Mutating a nanobody against a DUF5753 domain-containing protein

The target was a DUF5753 domain-containing protein from Streptosporangiaceae, possibly just one domain of it. Its site was a set of strands and loops mixing hydrophobic and polar side chains. The binder was a 119-residue nanobody (VHH). Every structure and binding effect described here was computed, and none was measured.

Target sequence: MSERKPSTHVTAAIREGVTRLDIAFYTPYLQVMVLGVDSTRPTLDFYSPEGQVSISTTGAGPVTAEDVTLAREIADAAARYLAECERLHTEQPTHPDQADESAA

Starting nanobody: QVQLVESGGGLVQAGGSLRLSCAASGSVSNILAMGWYRQAPGKQRELVAAIFDFGGLRYADSVKGRFTISRDNAKNTVYLQMNSLKPGDTAVYYCNLVQKRGSTQLEYWGQGTQVTVSS

Here is the predicted structure of the unmutated complex.
């Protein structure tokens, strides 16, 4: 697993006039940035050599309350993701053998 | 400490062309994107075009088909070819560079170059 090449998986299902797009980034090279700070409208960008996703919420014109609400939800979710990744990384090498309850 | 120097602005008649250049110098590393913004009097600074480090391009709708952004990776230089210029393109054009130092995003702006399109 440690020598796994970066990959990006995209599944598109187009049926009955509806498109569903599923994207998974399996790459340590994913870049995350904000473009357009101090301009009319920023974008949150996720990209790598394989692809790019840009999030600008309502898409055009002045930033709206809906933009701010979604941006807050993204920030909160990202903070939870970070916290859980840190918790799991910290605990795995030093975990007691408590997964085997017979040892307790 | 990154410095951005724009050049190529000036006065041009409607329908004409200009090519802007922006060279980045100083402690440049891990550029995520370079781009061009413009600001007309009394307006906010708006995106014109951006190029991302893996080649993604973005254009404002008002310039698509007329302007082309490109870059010279060896020189950390970005260009804006502006064709079919209109009086509404009159503005100060600013170069922008976004780079990453560790996990921190750093953003730099040039001093701006005036583009004036006469009718």
């Amino acid at each position: 697993m440690s020598e796994r090449k970066p990959s990006t998986h995209v599944t598109a299902a187009i049926r009955e006039g509806v498109t569903r797009l599923d994207i998974a980034f399996y790459t340590p090279y994913l870049q995350v940035m904000v473009l357009g700070v101090d301009s009319t409208r920023p974008t949150l960008d996720f990209y790598s050599p394989e692809g790019q996703v840009s999030i600008s919420t309502t898409g055009a014109g002045p930033v709206t309350a809906e933009d701010v609400t979604l941006a807050r939800e993204i920030a909160d979710a990202a903070a939870r993701y970070l916290a859980e990744c840190e918790r799991l990384h910290t605990e795995q090498p030093t975990h007691p053998d408590q997964a085997d309850e017979s040892a307790a | 400490q990154v410095q951005l120097v724009e050049s190529g602005g000036g006065l041009v008649q409607a329908g004409g062309s200009l090519r802007l250049s922006c060279a980045a110098s100083g402690s440049v590393s891990n550029i995520l994107a370079m781009g061009w913004y413009r600001q007309a009097p009394g307006k906010q600074r708006e995106l014109v075009a951006a190029i991302f480090d893996f080649g993604g391009l973005r254009y404002a709708d008002s310039v698509k088909g007329r302007f082309t952004i490109s870059r010279d990776n060896a020189k950390n230089t970005v260009y804006l070819q502006m064709n079919s210029l209109k009086p509404g393109d009159t503005a100060v054009y600013y170069c922008n560079l976004v780079q990453k130092r560790g996990s921190t995003q750093l953003e730099y702006w040039g001093q701006g170059t005036q583009v004036t399109v006469s009718s």

Numbering runs sequentially along each chain rather than by an antibody scheme, and mutations always refer to the binder. Initially, the binder's CDR1 lay against target Met33 and Tyr47, while CDR2 spread across the strands to target Pro49 and Ser54. CDR3 reached target Gln31, Met33 and Val34, and the framework met the target loop from Gly36 to Thr40. Each variant was built on the running best and compared with it.

1. p.Phe54Arg ranked worse. In CDR2, the phenylalanine had rested against target Tyr47, Ser48 and Pro49. With arginine, the model could not place the binder reliably, so no new contacts could be read. A flexible, charged chain was probably a poor substitute for a flat ring beside tyrosine and proline.

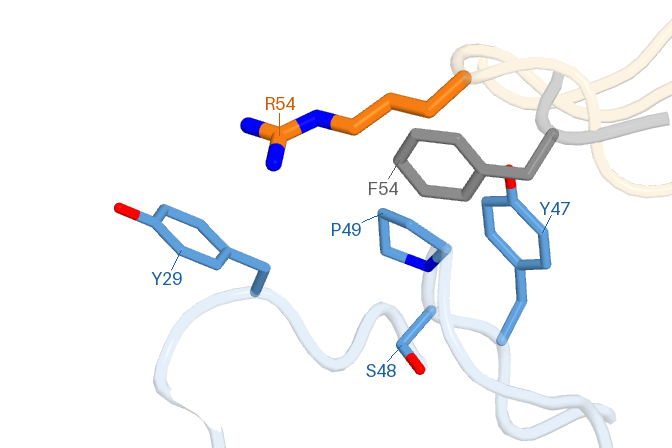
Binder p.Phe54Arg near target Tyr47, Ser48 and Pro49, with the old side chain gray, the new one orange and target residues blue. These views use one predicted model apiece and draw its polar contacts as dashes; the discussion ignores those that don't recur across predictions.

2. p.Phe52Arg ranked far worse. This CDR2 ring had sat in the middle of the site, touching target Met33, Leu35, Asp45, Tyr47 and Gln52. The variant gave no dependable binding mode. Despite the nearby aspartate, trading the ring for a charge likely cost too much hydrophobic packing.

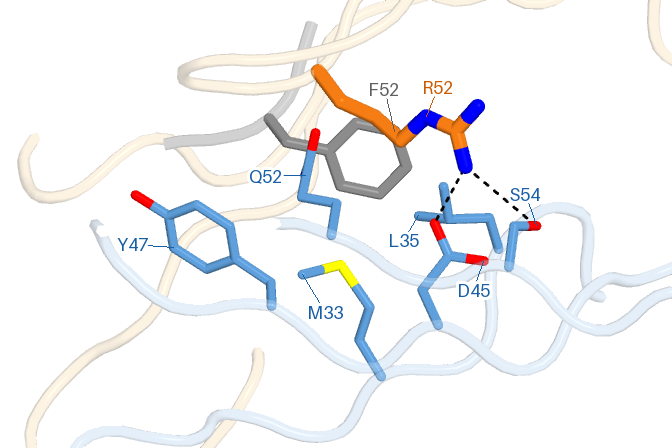
Binder p.Phe52Arg among target Met33, Leu35, Asp45, Tyr47 and Gln52.

3. p.Arg58His underperformed in silico. The CDR2 arginine had formed a salt bridge with target Asp45 and hydrogen bonds to target Thr43 and Ser54. Histidine only grazed Ser54, and binder Phe52 lost target Leu35. A few new contacts along the target's Gly36 to Thr40 loop did not compensate, suggesting that arginine's reach and charge mattered.

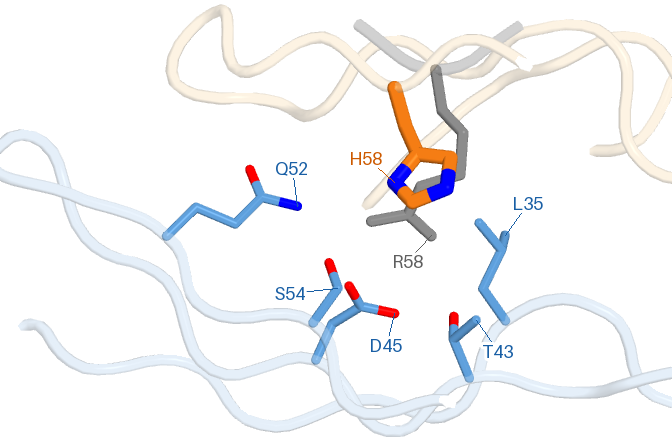
Binder p.Arg58His beside target Thr43, Asp45 and Ser54.

4. p.Leu32Glu + p.Phe52Tyr + p.Arg58Thr ranked much lower, and the arrangement of the complex became uncertain. The mutations put a charge where CDR1 had met target Met33, added a hydroxyl to the central ring, and removed the partner of target Asp45. Any of these could have hurt, and their effects could not be separated.

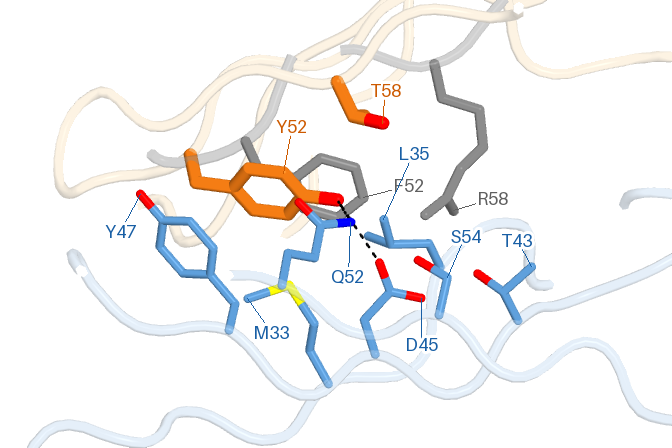
Binder p.Phe52Tyr + p.Arg58Thr with target Met33, Leu35, Thr43, Asp45 and Tyr47.

5. p.Glu107Asp ranked better and became the running best. The CDR3 glutamate had hardly reached target Val37, whereas aspartate settled against it, and binder Gln105 gained packing on target Val34. Since the charge was unchanged, the benefit plausibly came from a closer fit of the shorter side chain.

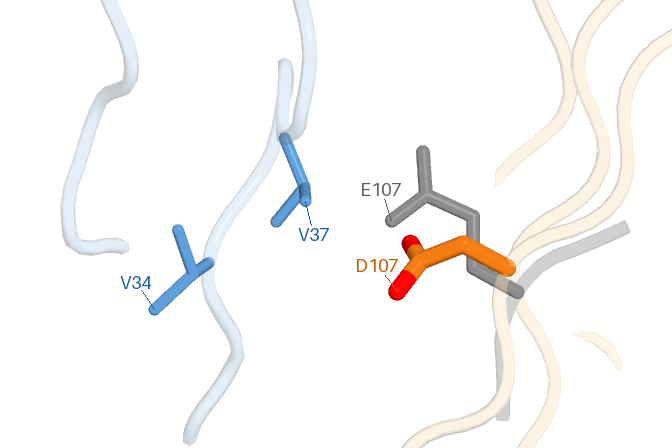
Binder p.Glu107Asp next to target Val34 and Val37.

6. p.Asp53Asn ranked about the same and was not kept. Asparagine preserved this CDR2 position's hydrogen bond to target Tyr47, though not its packing there. Binder Arg45 gained a hydrogen bond to the backbone of target Asp38, while binder Lys100 lost one to target Gln31. The negative charge appeared dispensable.

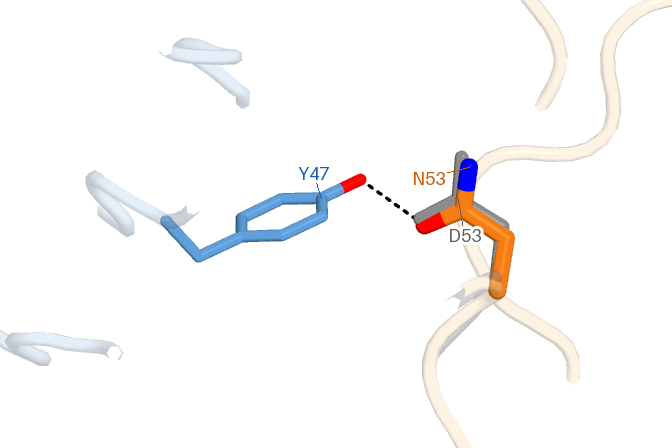
Binder p.Asp53Asn beside target Tyr47.

7. With p.Ala50Tyr, the design ranked lower. Both the old and new CDR2 side chains touched target Leu35, so the large ring found no additional partner. Meanwhile, binder Phe52 lost target Asp45 and binder Lys100 lost its bond to target Gln31. The added bulk may have nudged neighbouring residues out of position.

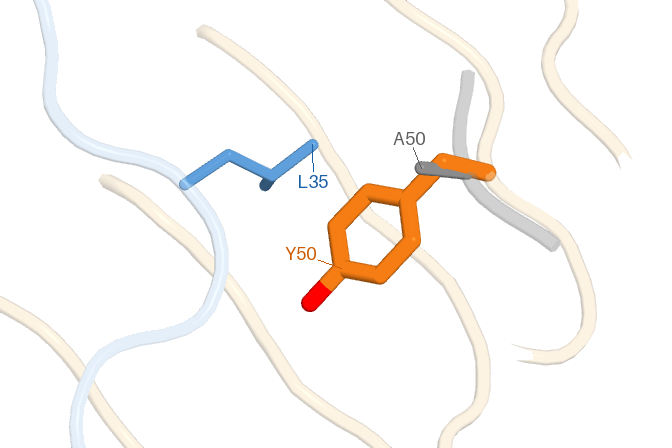
Binder p.Ala50Tyr against target Leu35.

8. p.Phe54Asp + p.Gln105Tyr + p.Asp107Leu underperformed by a wide margin in silico, leaving no trustworthy model of the complex. The variant gave up the ring over target Tyr47 and Pro49, the glutamine that had bonded to the backbone of target Val34, and the aspartate beside target Val37. No single mutation could be blamed.

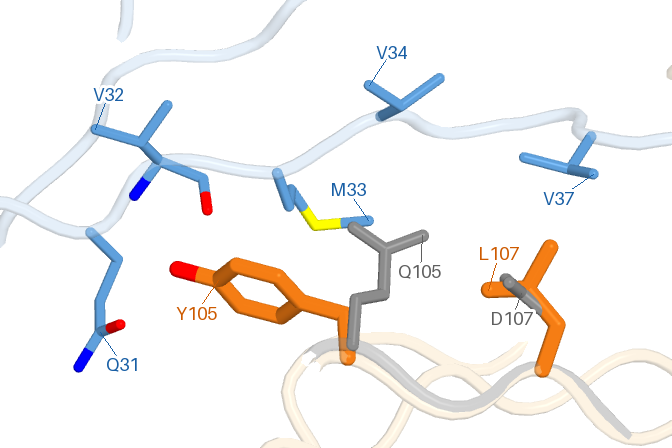
Binder p.Gln105Tyr + p.Asp107Leu, laid onto the earlier design's pose, near target Met33, Val34 and Val37.

9. p.Asp53Lys outperformed the running best in silico and replaced it. Lysine lay against target Tyr47 without the aspartate's hydrogen bond. Binder Phe54 gained contact with target Gln31, while binder Lys100 lost its bond to that residue. Because simply removing the charge with asparagine had made little difference, lysine's long aliphatic stem or positive charge probably suited the tyrosine ring.

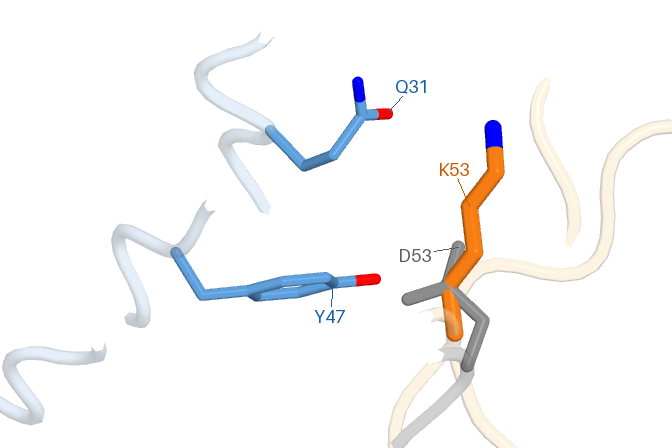
Binder p.Asp53Lys with target Gln31 and Tyr47.

10. p.Leu32Ile ranked far lower. Isoleucine still touched target Met33 and packed against Tyr47, but this CDR1 position's backbone hydrogen bond to Tyr47 disappeared. Binder Ala33, Arg45 and Phe52 also lost contacts, with target Met33, Thr40 and Asp45 respectively, although binder Lys100 gained a bond to the backbone of target Val32. Branching closer to the main chain may have shifted how the nanobody sat.

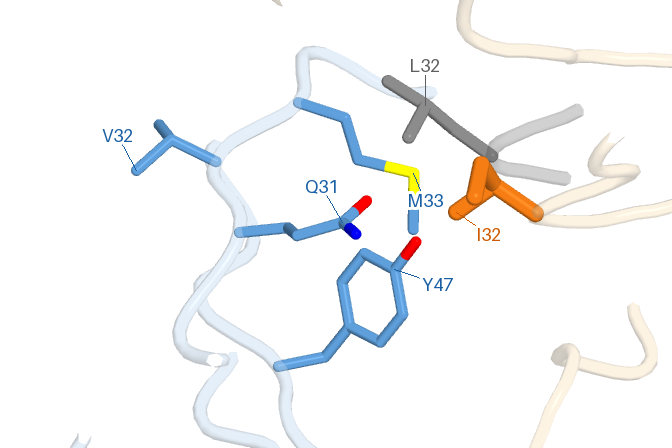
Binder p.Leu32Ile beside target Met33 and Tyr47.

11. p.Gly56Arg + p.Val98Leu + p.Lys100Leu fell far down the ranking. In CDR2, arginine reached target Gly51, where glycine had only brushed Gln52. In CDR3, Leu98 kept valine's contact with target Met33, and Leu100 scarcely met target Gln31. Two hydrogen bonds appeared elsewhere, but binder Ala33, Phe52 and Phe54 each lost a packing partner. Crowding near target Met33 was one possible cause, though no mutation was isolated.

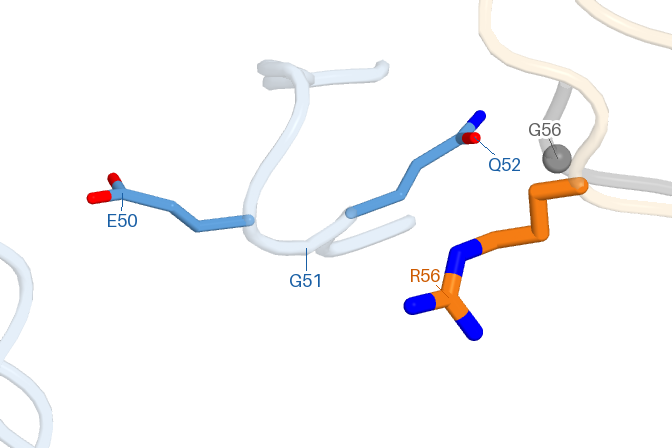
Binder p.Gly56Arg near target Glu50, Gly51 and Gln52.

12. p.Phe54Tyr + p.Arg58Met + p.Asn96Arg ranked much worse. Tyrosine kept the ring's contacts except target Gln31. Methionine lay on target Leu35 and Thr43 but could not supply arginine's salt bridge or hydrogen bonds. In CDR3, Arg96 bonded to the backbone of target Val37, where asparagine had only skimmed Leu35, while binder Gln105 and Asp107 lost their packing on target Val34 and Val37. Both the missing polar network and a disturbed CDR3 were plausible costs.

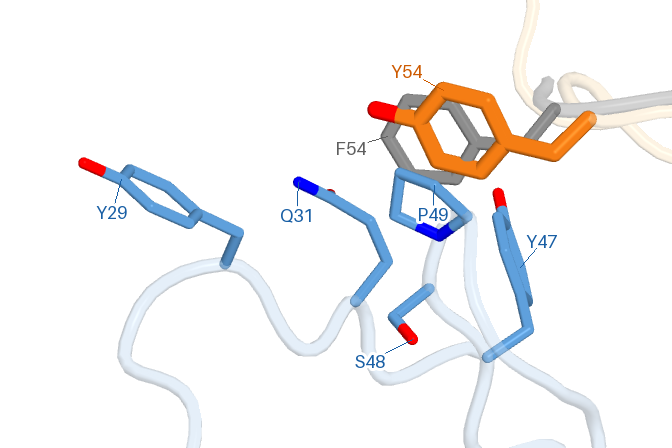
Binder p.Phe54Tyr near target Gln31, Tyr47, Ser48 and Pro49.

13. p.Phe54Tyr alone ranked level with the running best, which stayed unchanged. Tyrosine covered target Gln31, Tyr47, Ser48 and Pro49 just as phenylalanine had. The hydroxyl seemed harmless, which pointed to the other two mutations as the likely trouble in variant 12.

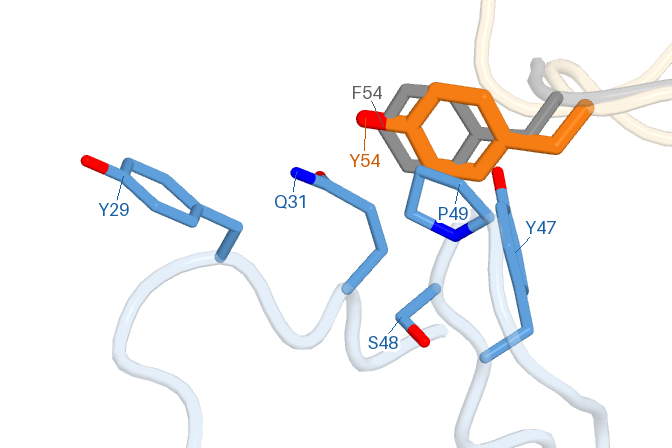
Binder p.Phe54Tyr with target Tyr29, Gln31, Tyr47 and Pro49.

14. p.Phe52His + p.Phe54Trp + p.Asp107Leu ranked lower. Tryptophan extended the ring's coverage to target Tyr29 and Leu30, and leucine stayed on target Val37. Histidine kept target Tyr47 and bonded to Gln31, but let go of Met33, Leu35, Asp45 and Gln52. Despite some gains elsewhere, binder Leu32 and Lys53 also lost contacts. A broader edge apparently did not offset a thinner centre, though the individual effects were unresolved.

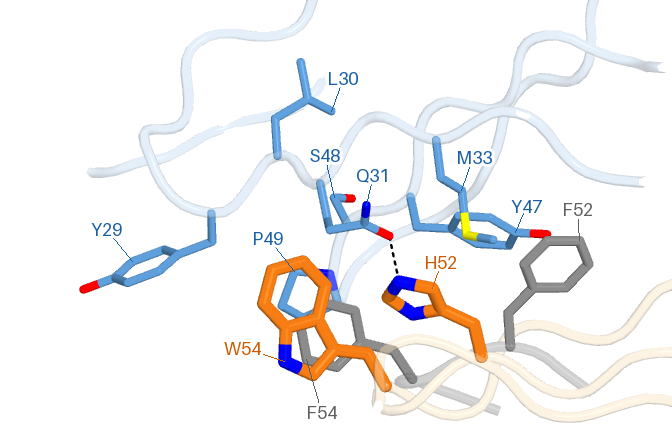
Binder p.Phe54Trp + p.Phe52His among target Tyr29, Leu30, Gln31, Met33 and Tyr47.

15. p.Phe54Lys underperformed heavily in silico. Lysine packed on target Tyr47 and made a backbone hydrogen bond to it, but abandoned Gln31, Ser48 and Pro49. Binder Leu32 lost its own bond to that tyrosine, and binder Ala33 and Phe52 each lost a contact. Together with the arginine and tyrosine results, this suggested that the position called for an aromatic face.

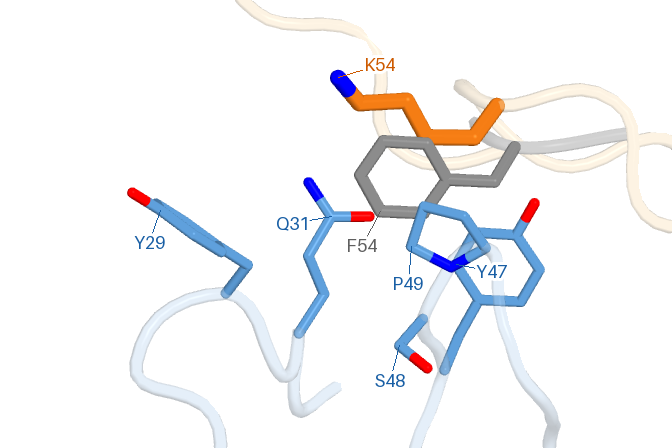
Binder p.Phe54Lys beside target Gln31, Tyr47, Ser48 and Pro49.

16. p.Phe54Tyr + p.Gly56Phe + p.Val98Ala ranked higher and became the running best. Tyrosine retained all the old ring's partners. Phe56 lay across target Gly51 and Gln52, a surface that glycine had left almost uncovered, while Ala98 drew back from target Met33. Since p.Phe54Tyr had been neutral alone, the gain probably came from the added ring, the extra room near the methionine, or the combination.

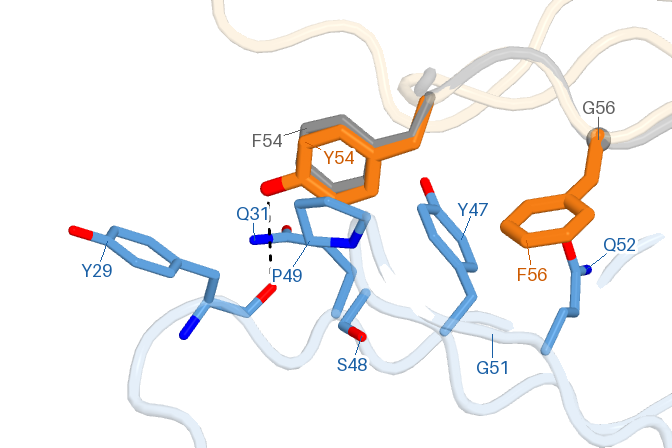
Binder p.Phe54Tyr + p.Gly56Phe with target Tyr47, Pro49, Gly51 and Gln52.

17. p.Phe52Ile ranked worse. Isoleucine held on to target Met33 and Tyr47 but no longer reached Leu35, Asp45 or Gln52. Binder Leu32 and Tyr54 lost target Gln31, and the former also lost its backbone bond to target Tyr47. A salt bridge between binder Arg45 and target Asp38 did not make up the difference. Hydrophobicity seemed insufficient without the ring's breadth.

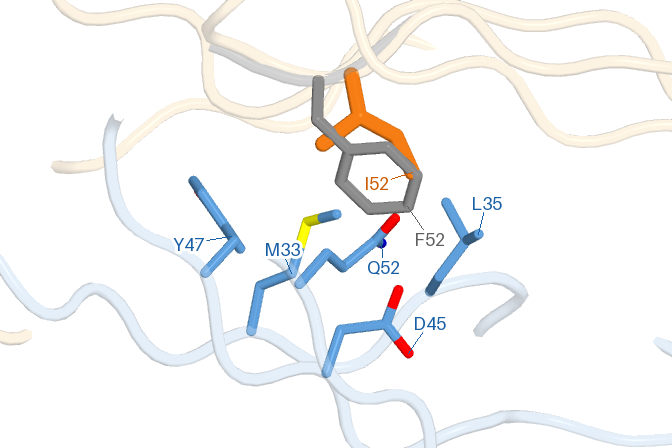
Binder p.Phe52Ile among target Met33, Leu35, Asp45, Tyr47 and Gln52.

18. p.Gln105Ile ranked far below the running best. Isoleucine maintained this CDR3 position's packing on target Met33 but could not reproduce glutamine's hydrogen bond to the backbone of target Val34. Binder Tyr54 also lost target Gln31. The large drop suggested that the target strand needed a polar partner here.

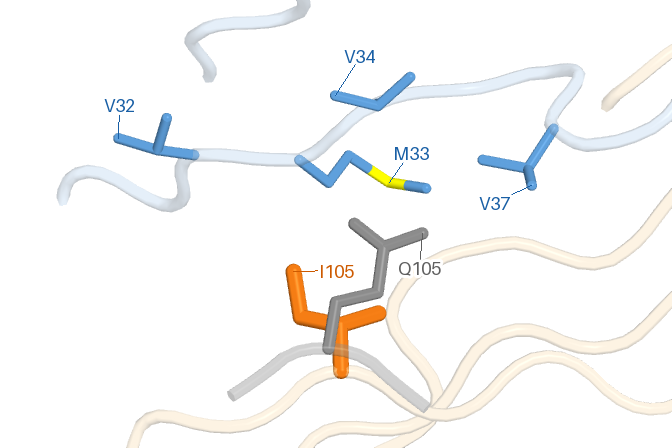
Binder p.Gln105Ile near target Met33 and Val34.

The best design overall was variant 16, carrying p.Asp53Lys + p.Phe54Tyr + p.Gly56Phe + p.Val98Ala + p.Glu107Asp. It ranked far better than the starting nanobody, and its interface was predicted with confidence.

Final nanobody: QVQLVESGGGLVQAGGSLRLSCAASGSVSNILAMGWYRQAPGKQRELVAAIFKYGFLRYADSVKGRFTISRDNAKNTVYLQMNSLKPGDTAVYYCNLAQKRGSTQLDYWGQGTQVTVSS

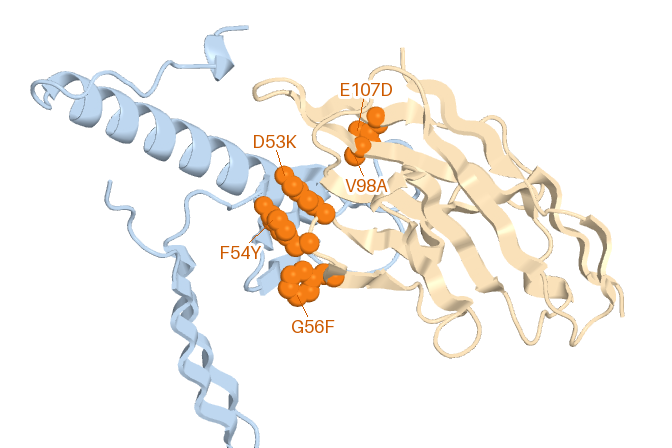
The whole final complex, with the target pale blue, the binder pale orange and side chains that differ from the start as orange spheres.

The predictions favored an aromatic CDR2 over the target's strands. Binder Phe52 spanned the centre around target Met33, Leu35 and Tyr47, and either phenylalanine or tyrosine suited binder position 54, over target Tyr47 and Pro49. Lysine was preferred at binder position 53 and the short aspartate at 107, beside target Val37. Binder Phe56 and Ala98 were supported only as part of a combination.

The models also favored keeping three polar anchors: binder Arg58 to target Asp45, Thr43 and Ser54; binder Gln105 to the backbone of target Val34; and the backbone of binder Leu32 to target Tyr47. They argued against positive charges in place of the rings at binder positions 52 and 54, a bulky ring at 50, and isoleucine at 32, 52 or 105. Extra contacts around the rim did not rescue variants that gave up the central packing or these anchors.